A serine at the start of a helix, flanked by an aspartate and a leucine, marked the largely acidic site studied here on a phosphopantetheine-binding protein from Paenibacillus. The binder was a nanobody, and both chains were numbered sequentially, without an antibody numbering scheme. All structures and binding effects described here were computed, not measured.

Target sequence: MGKNEILRVLEEIAEFEEEIVLEMDLKNDLEFDSLMYIDLAVKIKKITGREISAFELSNFNKVGDIVEFVGSLQK

Starting nanobody: EVQLVESGGGLVQAGESLRLSCAASGSTFGISRMGWYRQPPGKQREGVAAIKADGLLLYAESVKGRFAISKANAKNTVYLQMNSLRPEDTAVYYCKVFQRGRSYWGQGTQVTVSS

The two are predicted to dock like this:
């Protein structure tokens, strides 16, 4: 499903040793920085065909928010 | 653990170029990303450019087309070529290495671009 794909992308970008869960905070738990949001934007475009800026992505707080957003693009 | 040494900062005039280097030493196995961040005066630190182990290059929009990141793999050294410098590029530039889920930062090198 699209949920599993975006979670795998986030795990790759963050290089987190443990499983990422939806409640995790992108900045505080996964240490996302501006370049990681750029990386994520590139991968979201590859998955969905839709453009989104790194700045827009940085407004999301939780992993679950990103998963829900990406799912909404793939309707 | 990894140690980082930046060099190449300085004072230049707008339109000129500088090349920063960052050498990683010590326990360098498993480095997945090396890059440059900058902190302009009175502002938060922001990402500038990074190179991932798979060769993917990432650039902030404000520097795309002007800055080029590269890596000498045998030396674990990353370079930032900064062309067409502008006063707004003035900042302390930090090298960052991401290794096995941890970030390591250099001490920073000052870049000042006068108009």
């Amino acid at each position: 499903m699209g949920k599993n794909e975006i979670l795998r992308v986030l795990e790759e970008i963050a290089e987190f040793e443990e499983e990422i869960v939806l409640e995790m905070d992108l900045k505080n738990d996964l240490e996302f920085d501006s370049l990681m949001y750029i990386d994520l934007a590139v991968k979201i475009k590859k998955i969905t065909g839709r453009e989104i800026s790194a700045f827009e992505l940085s407004n999301f707080n939780k992993v679950g928010d990103i998963v829900e957003f990406v799912g909404s693009l793939q309707k | 653990e990894v140690q980082l040494v930046e060099s190449g900062g300085g004072l230049v005039q707008a339109g000129e170029s500088l090349r920063l280097s960052c050498a990683a030493s010590g326990s360098t196995f498993g480095i997945s990303r090396m890059g440059w961040y900058r902190q302009p005066p009175g502002k938060q630190r922001e990402g500038v450019a990074a190179i991932k182990a798979d060769g993917l290059l990432l650039y902030a929009e404000s520097v795309k087309g002007r800055f080029a990141i590269s890596k000498a793999n045998a030396k674990n050294t990353v370079y930032l070529q900064m062309n067409s410098l502008r006063p707004e590029d003035t900042a302390v530039y930090y090298c960052k290495v991401f290794q096995r889920g941890r970030s390591y930062w250099g001490q920073g090198t000052q870049v000042t671009v006068s108009s």

In the starting model, binder S32 and R33 in CDR1 hydrogen-bonded to target E15 and the I13 backbone, respectively. In the framework, Y37 lay against target D33 and L35, and G47 bonded through its backbone to that serine, S34. In CDR2, K52 formed a salt bridge with target D39, on which L58 packed. In CDR3, K96 paired with target D33, and F98 rested on A14 and E15. All substitutions below were in the binder.

The first variant, L56M with F98R, ranked higher than the start. In CDR2, L56 had only grazed target D39 and K43, whereas the longer methionine packed on V42. R98 replaced aromatic packing with a salt bridge to target E15 and hydrogen bonds to the A14 and E15 backbone, chemistry suited to an acidic loop. Either substitution could have contributed, and the variant became the running best.

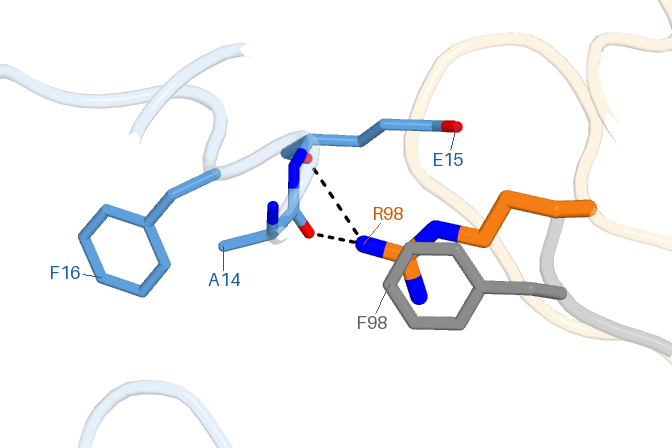
F98R beside target A14, E15 and F16, with the old side chain gray, the new one orange and target residues blue. In every panel, a dashed line is a polar contact in that particular model; only those that persist from model to model count as bonds in the text.

S32R, M56L and S103L together came out behind in the prediction. R32 packed on target E15 without serine's hydrogen bond, the return to leucine gave up V42, and L103 in CDR3 only brushed E31. The lost contacts may explain the decline.

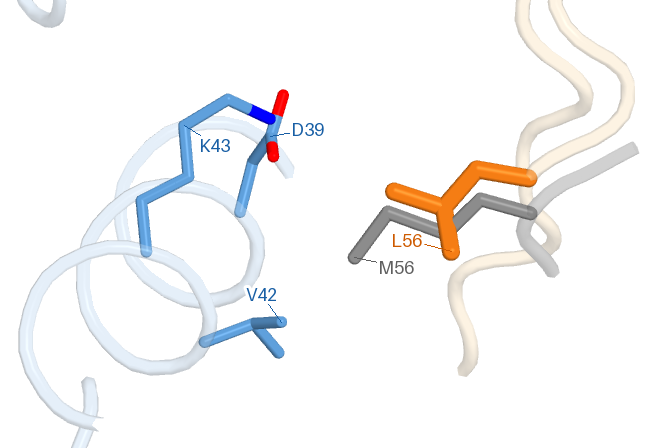
M56L near target D39, V42 and K43.

A53R with R100P was predicted to be harmless, leaving the running best in place. Position 53 in CDR2 made no stable target contact with either side chain. In CDR3, R100 had skimmed target E17, and proline lay just as loosely by E15 and E17.

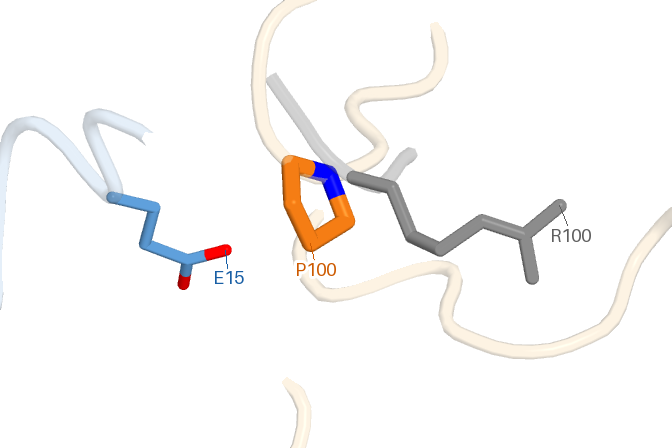
R100P near target E15, with the old binder superimposed on the new pose.

Combining S32R with K52Q gave what was expected to be a weaker binder. R32 hardly reached target E15, and neutral Q52 reduced the salt bridge with D39 to a hydrogen bond. Neither relief from the nearby positive charge of target K43 nor a new bridge from binder R33 to D39 appeared to compensate.

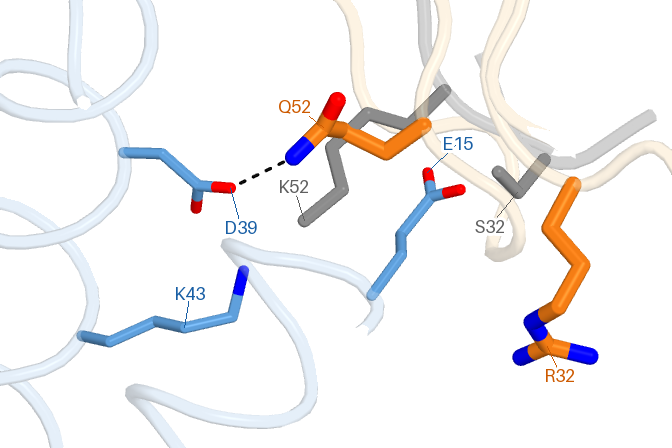
K52Q and S32R with target E15, D39 and K43.

G30D, A53R and Y59V came out ahead in the prediction and were carried forward. Neither position 30 in CDR1 nor position 53 had a stable target contact before or after. In CDR2, Y59 had grazed target L35 and I38, and valine grazed only I38, while binder L58 gained packing on L35. The smaller neighbor may have let L58 settle, although no substitution was isolated.

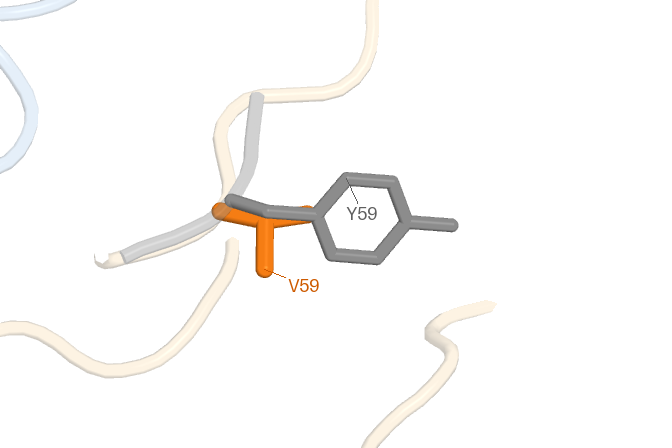
Y59V, with no target residue close enough to be drawn.

S32A with S103N ranked about level with the running best and was not retained. Alanine traded the hydrogen bond to target E15 for packing. N103 bonded to target E31, which serine had not engaged, and binder R53 paired with E15, but these additions brought no net gain.

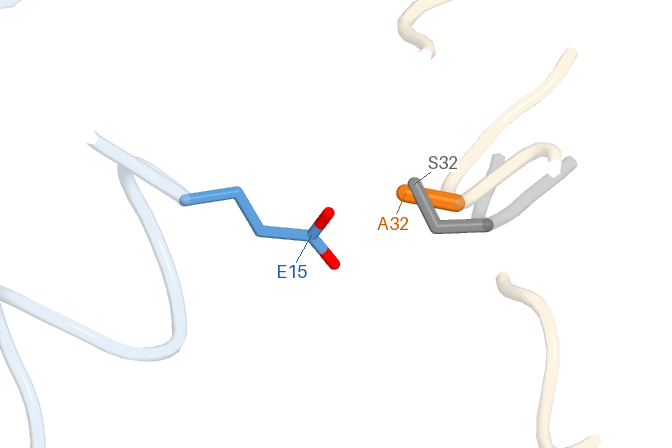
S32A beside target E15.

K52D with R98N was predicted to be very harmful. D52 set a negative charge beside target D39, replacing attraction with likely repulsion. The short, neutral N98 lost arginine's bond to the target A14 backbone and its salt bridges, which in the running best reached E15 and E31. Binder L58 also left L35, although R33 picked up D39.

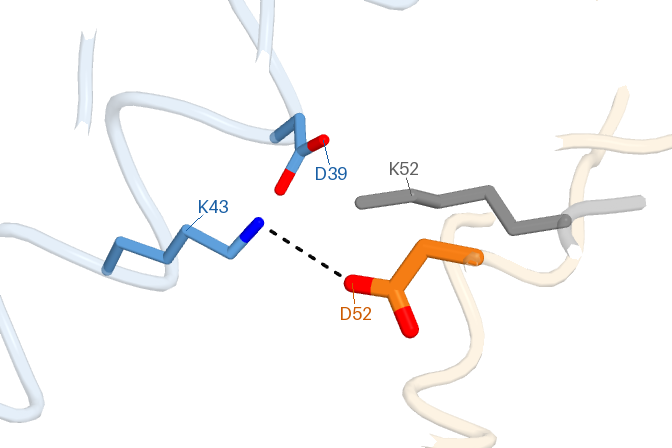
K52D near target D39 and K43.

The variant carrying L58F and S103V ranked far lower. It yielded no reliable pose, so its contacts could not be read. L58 had packed on target L35 and D39 while S103 had no stable contact, suggesting that the aromatic ring fitted poorly against the helix.

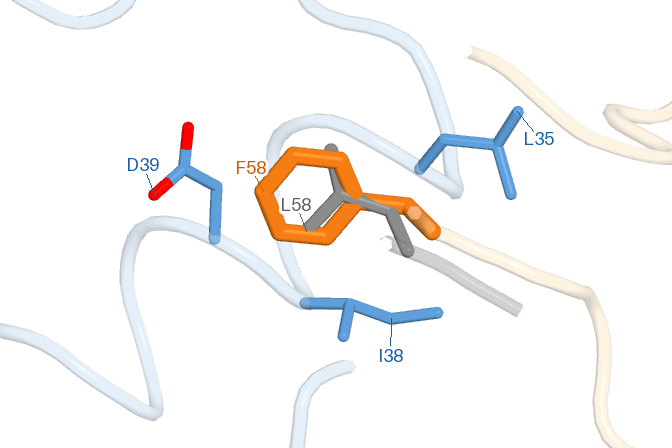
L58F with target L35, I38 and D39.

R33P with M56Y was expected to weaken binding. Y56 still packed on target V42, but proline only rested on E15, losing arginine's salt bridge there and its bond to the I13 backbone. Binder S32 lost its bond to E15 and L58 its packing on L35. New contacts, including a bridge from binder R53 to E15, apparently fell short of replacing them.

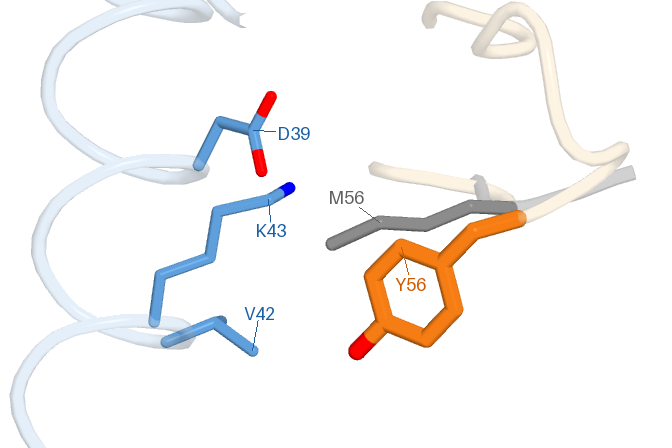
M56Y near target D39, V42 and K43.

L58M, R98P and S103D fell far behind in the prediction, with no dependable pose. Proline could not have supplied the bonds R98 made to the acidic loop, methionine altered the shape facing target L35, and aspartate added negative charge near an acidic surface. Their effects could not be separated.

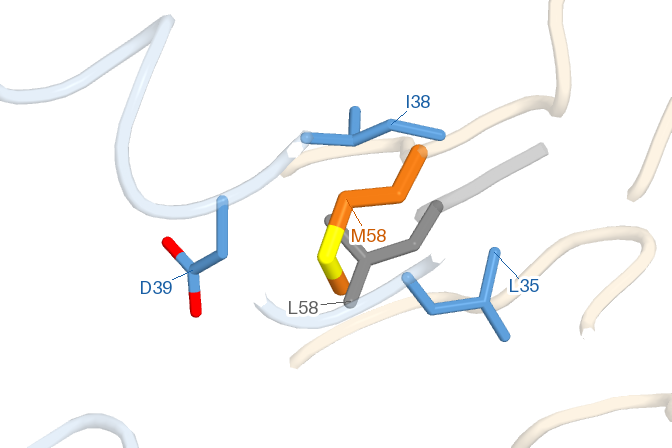
L58M with target L35, I38 and D39.

With M56I, V59F and R98N, the design ranked lower. I56 lost target V42 and only brushed K43, while F59 stayed as marginal to I38 as valine had been. N98 again gave up arginine's polar contacts, and binder D54 approached the like-charged target E12. Lost packing and poorer charge matching were both plausible causes.

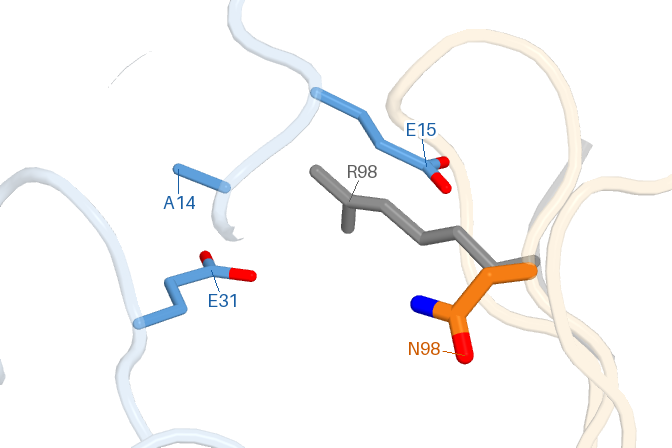
R98N near target A14, E15 and E31.

L58V with K96I was expected to be a much weaker binder, and the model could not place it with confidence. Valine shortened the side chain that had packed on target L35 and D39, and isoleucine removed the charge that had paired with D33. Either loss might have unsettled the complex.

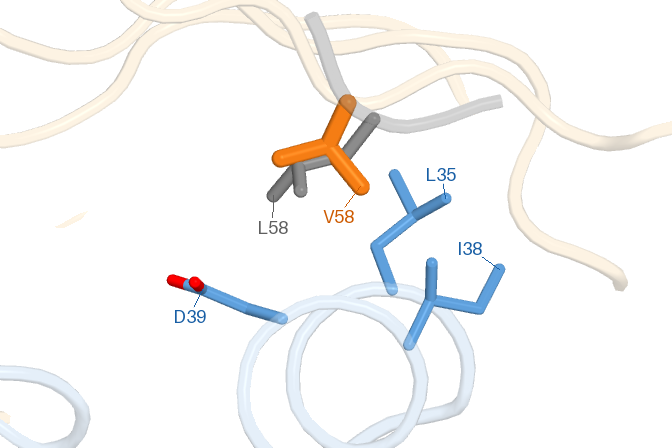
L58V with target L35, I38 and D39.

S32A with R100P ranked far higher and became the running best. A32 packed on target E15 in place of a hydrogen bond, and P100, like the arginine before it, only skimmed E15 and E17. Nearby, binder R98 regained packing on E15 and a bond to its backbone, and G101 formed a backbone-to-backbone hydrogen bond with the same residue. Proline may have shaped CDR3 for this fit, but each substitution had appeared earlier in a neutral variant, so the gain seemed to depend on the combination or its background.

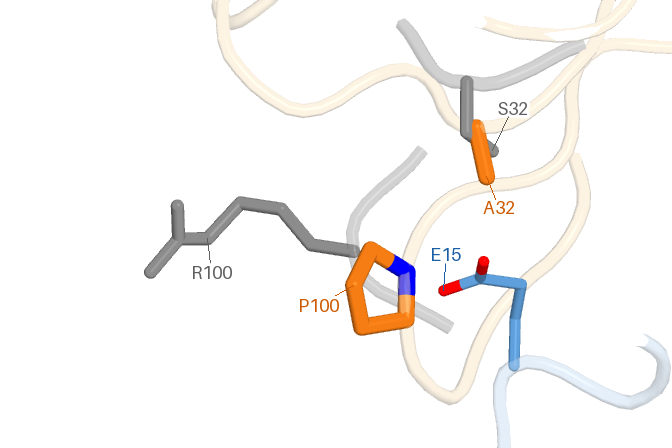
S32A and R100P around target E15.

K52Y with P100N was predicted to do substantial harm. Tyrosine packed on and hydrogen-bonded to target D39 but could not form a salt bridge, and N100 lost proline's light contact with the target. Binder R33 and R98 lost their bonds to the I13 and E15 backbone, respectively, and Y37 left L35, suggesting a wider loosening.

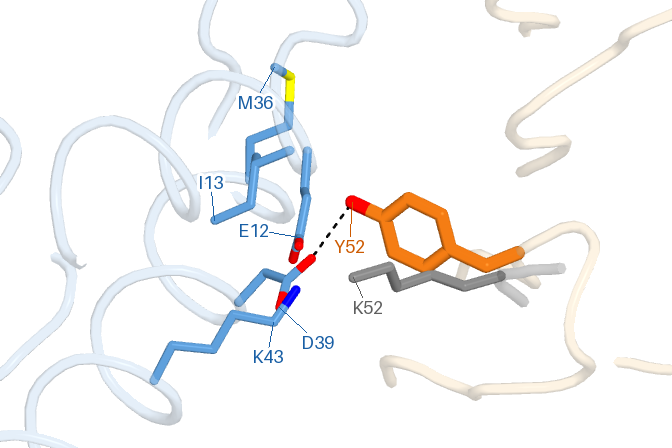
K52Y among target E12, I13, M36, D39 and K43.

A50G with L58Y came out far behind in the prediction and gave no trustworthy pose. Glycine removed a CDR2 methyl group that had grazed target L35, and tyrosine put a bulky ring where leucine had packed on L35 and D39. As with phenylalanine, a poor fit was possible but unconfirmed.

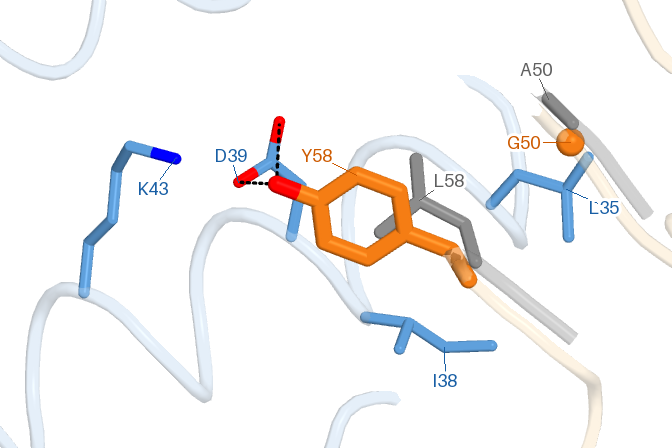
L58Y and A50G with target L35, I38, D39 and K43.

K52R, R98N and G101M also ranked far lower, without a credible pose. R52 kept the charge facing target D39 but changed its shape, N98 shortened the side chain that had bonded to the A14 and E15 backbone, and M101 added bulk where glycine had bonded to E15. Because R98N had appeared in other lower-ranked variants, this result said little about arginine at 52.

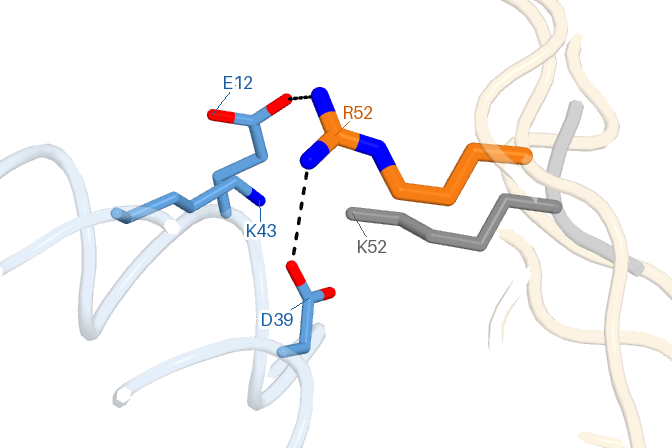
K52R near target E12, D39 and K43.

The best design overall carried G30D, S32A, A53R, L56M, Y59V, F98R and R100P. It ranked far higher than the start, and its interface was predicted with confidence.

Final nanobody: EVQLVESGGGLVQAGESLRLSCAASGSTFDIARMGWYRQPPGKQREGVAAIKRDGMLLVAESVKGRFAISKANAKNTVYLQMNSLRPEDTAVYYCKVRQPGRSYWGQGTQVTVSS

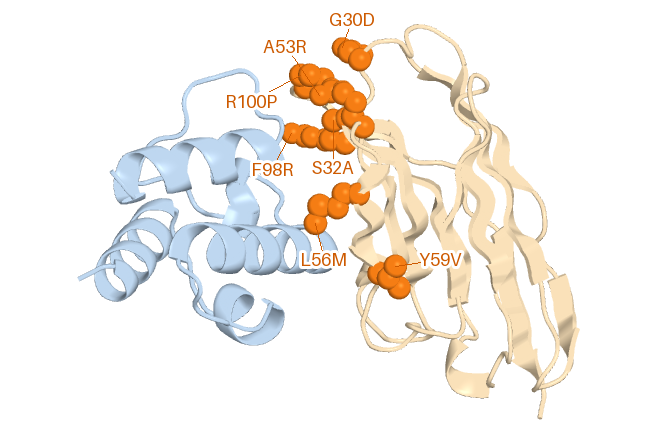
The final complex, with the target pale blue, the binder pale orange and side chains that differ from the start as orange spheres.

Taken together, the predictions favored positive side chains facing the target's acidic residues: binder K52 at D39, K96 at D33, and R33 and R98 at the loop around E15, where they bonded to the backbone from I13 to E15. They also favored small A32 and a CDR3 with P100 and G101 fitting against E15. Along the target helix, they favored leucine at binder 58 on L35 and D39, and methionine at 56 reaching V42. Framework Y37 and G47 held target D33, S34 and L35 but were never varied.

The predictions disfavored variants that removed those positive charges, above all with an acid facing target D39, as well as those with arginine at binder 32 or any tested replacement of L58. Extra contacts from binder 103 brought no evident benefit. Because substitutions were always made in groups, these preferences remained inferences, best supported where they recurred, at binder positions 52, 58 and 98.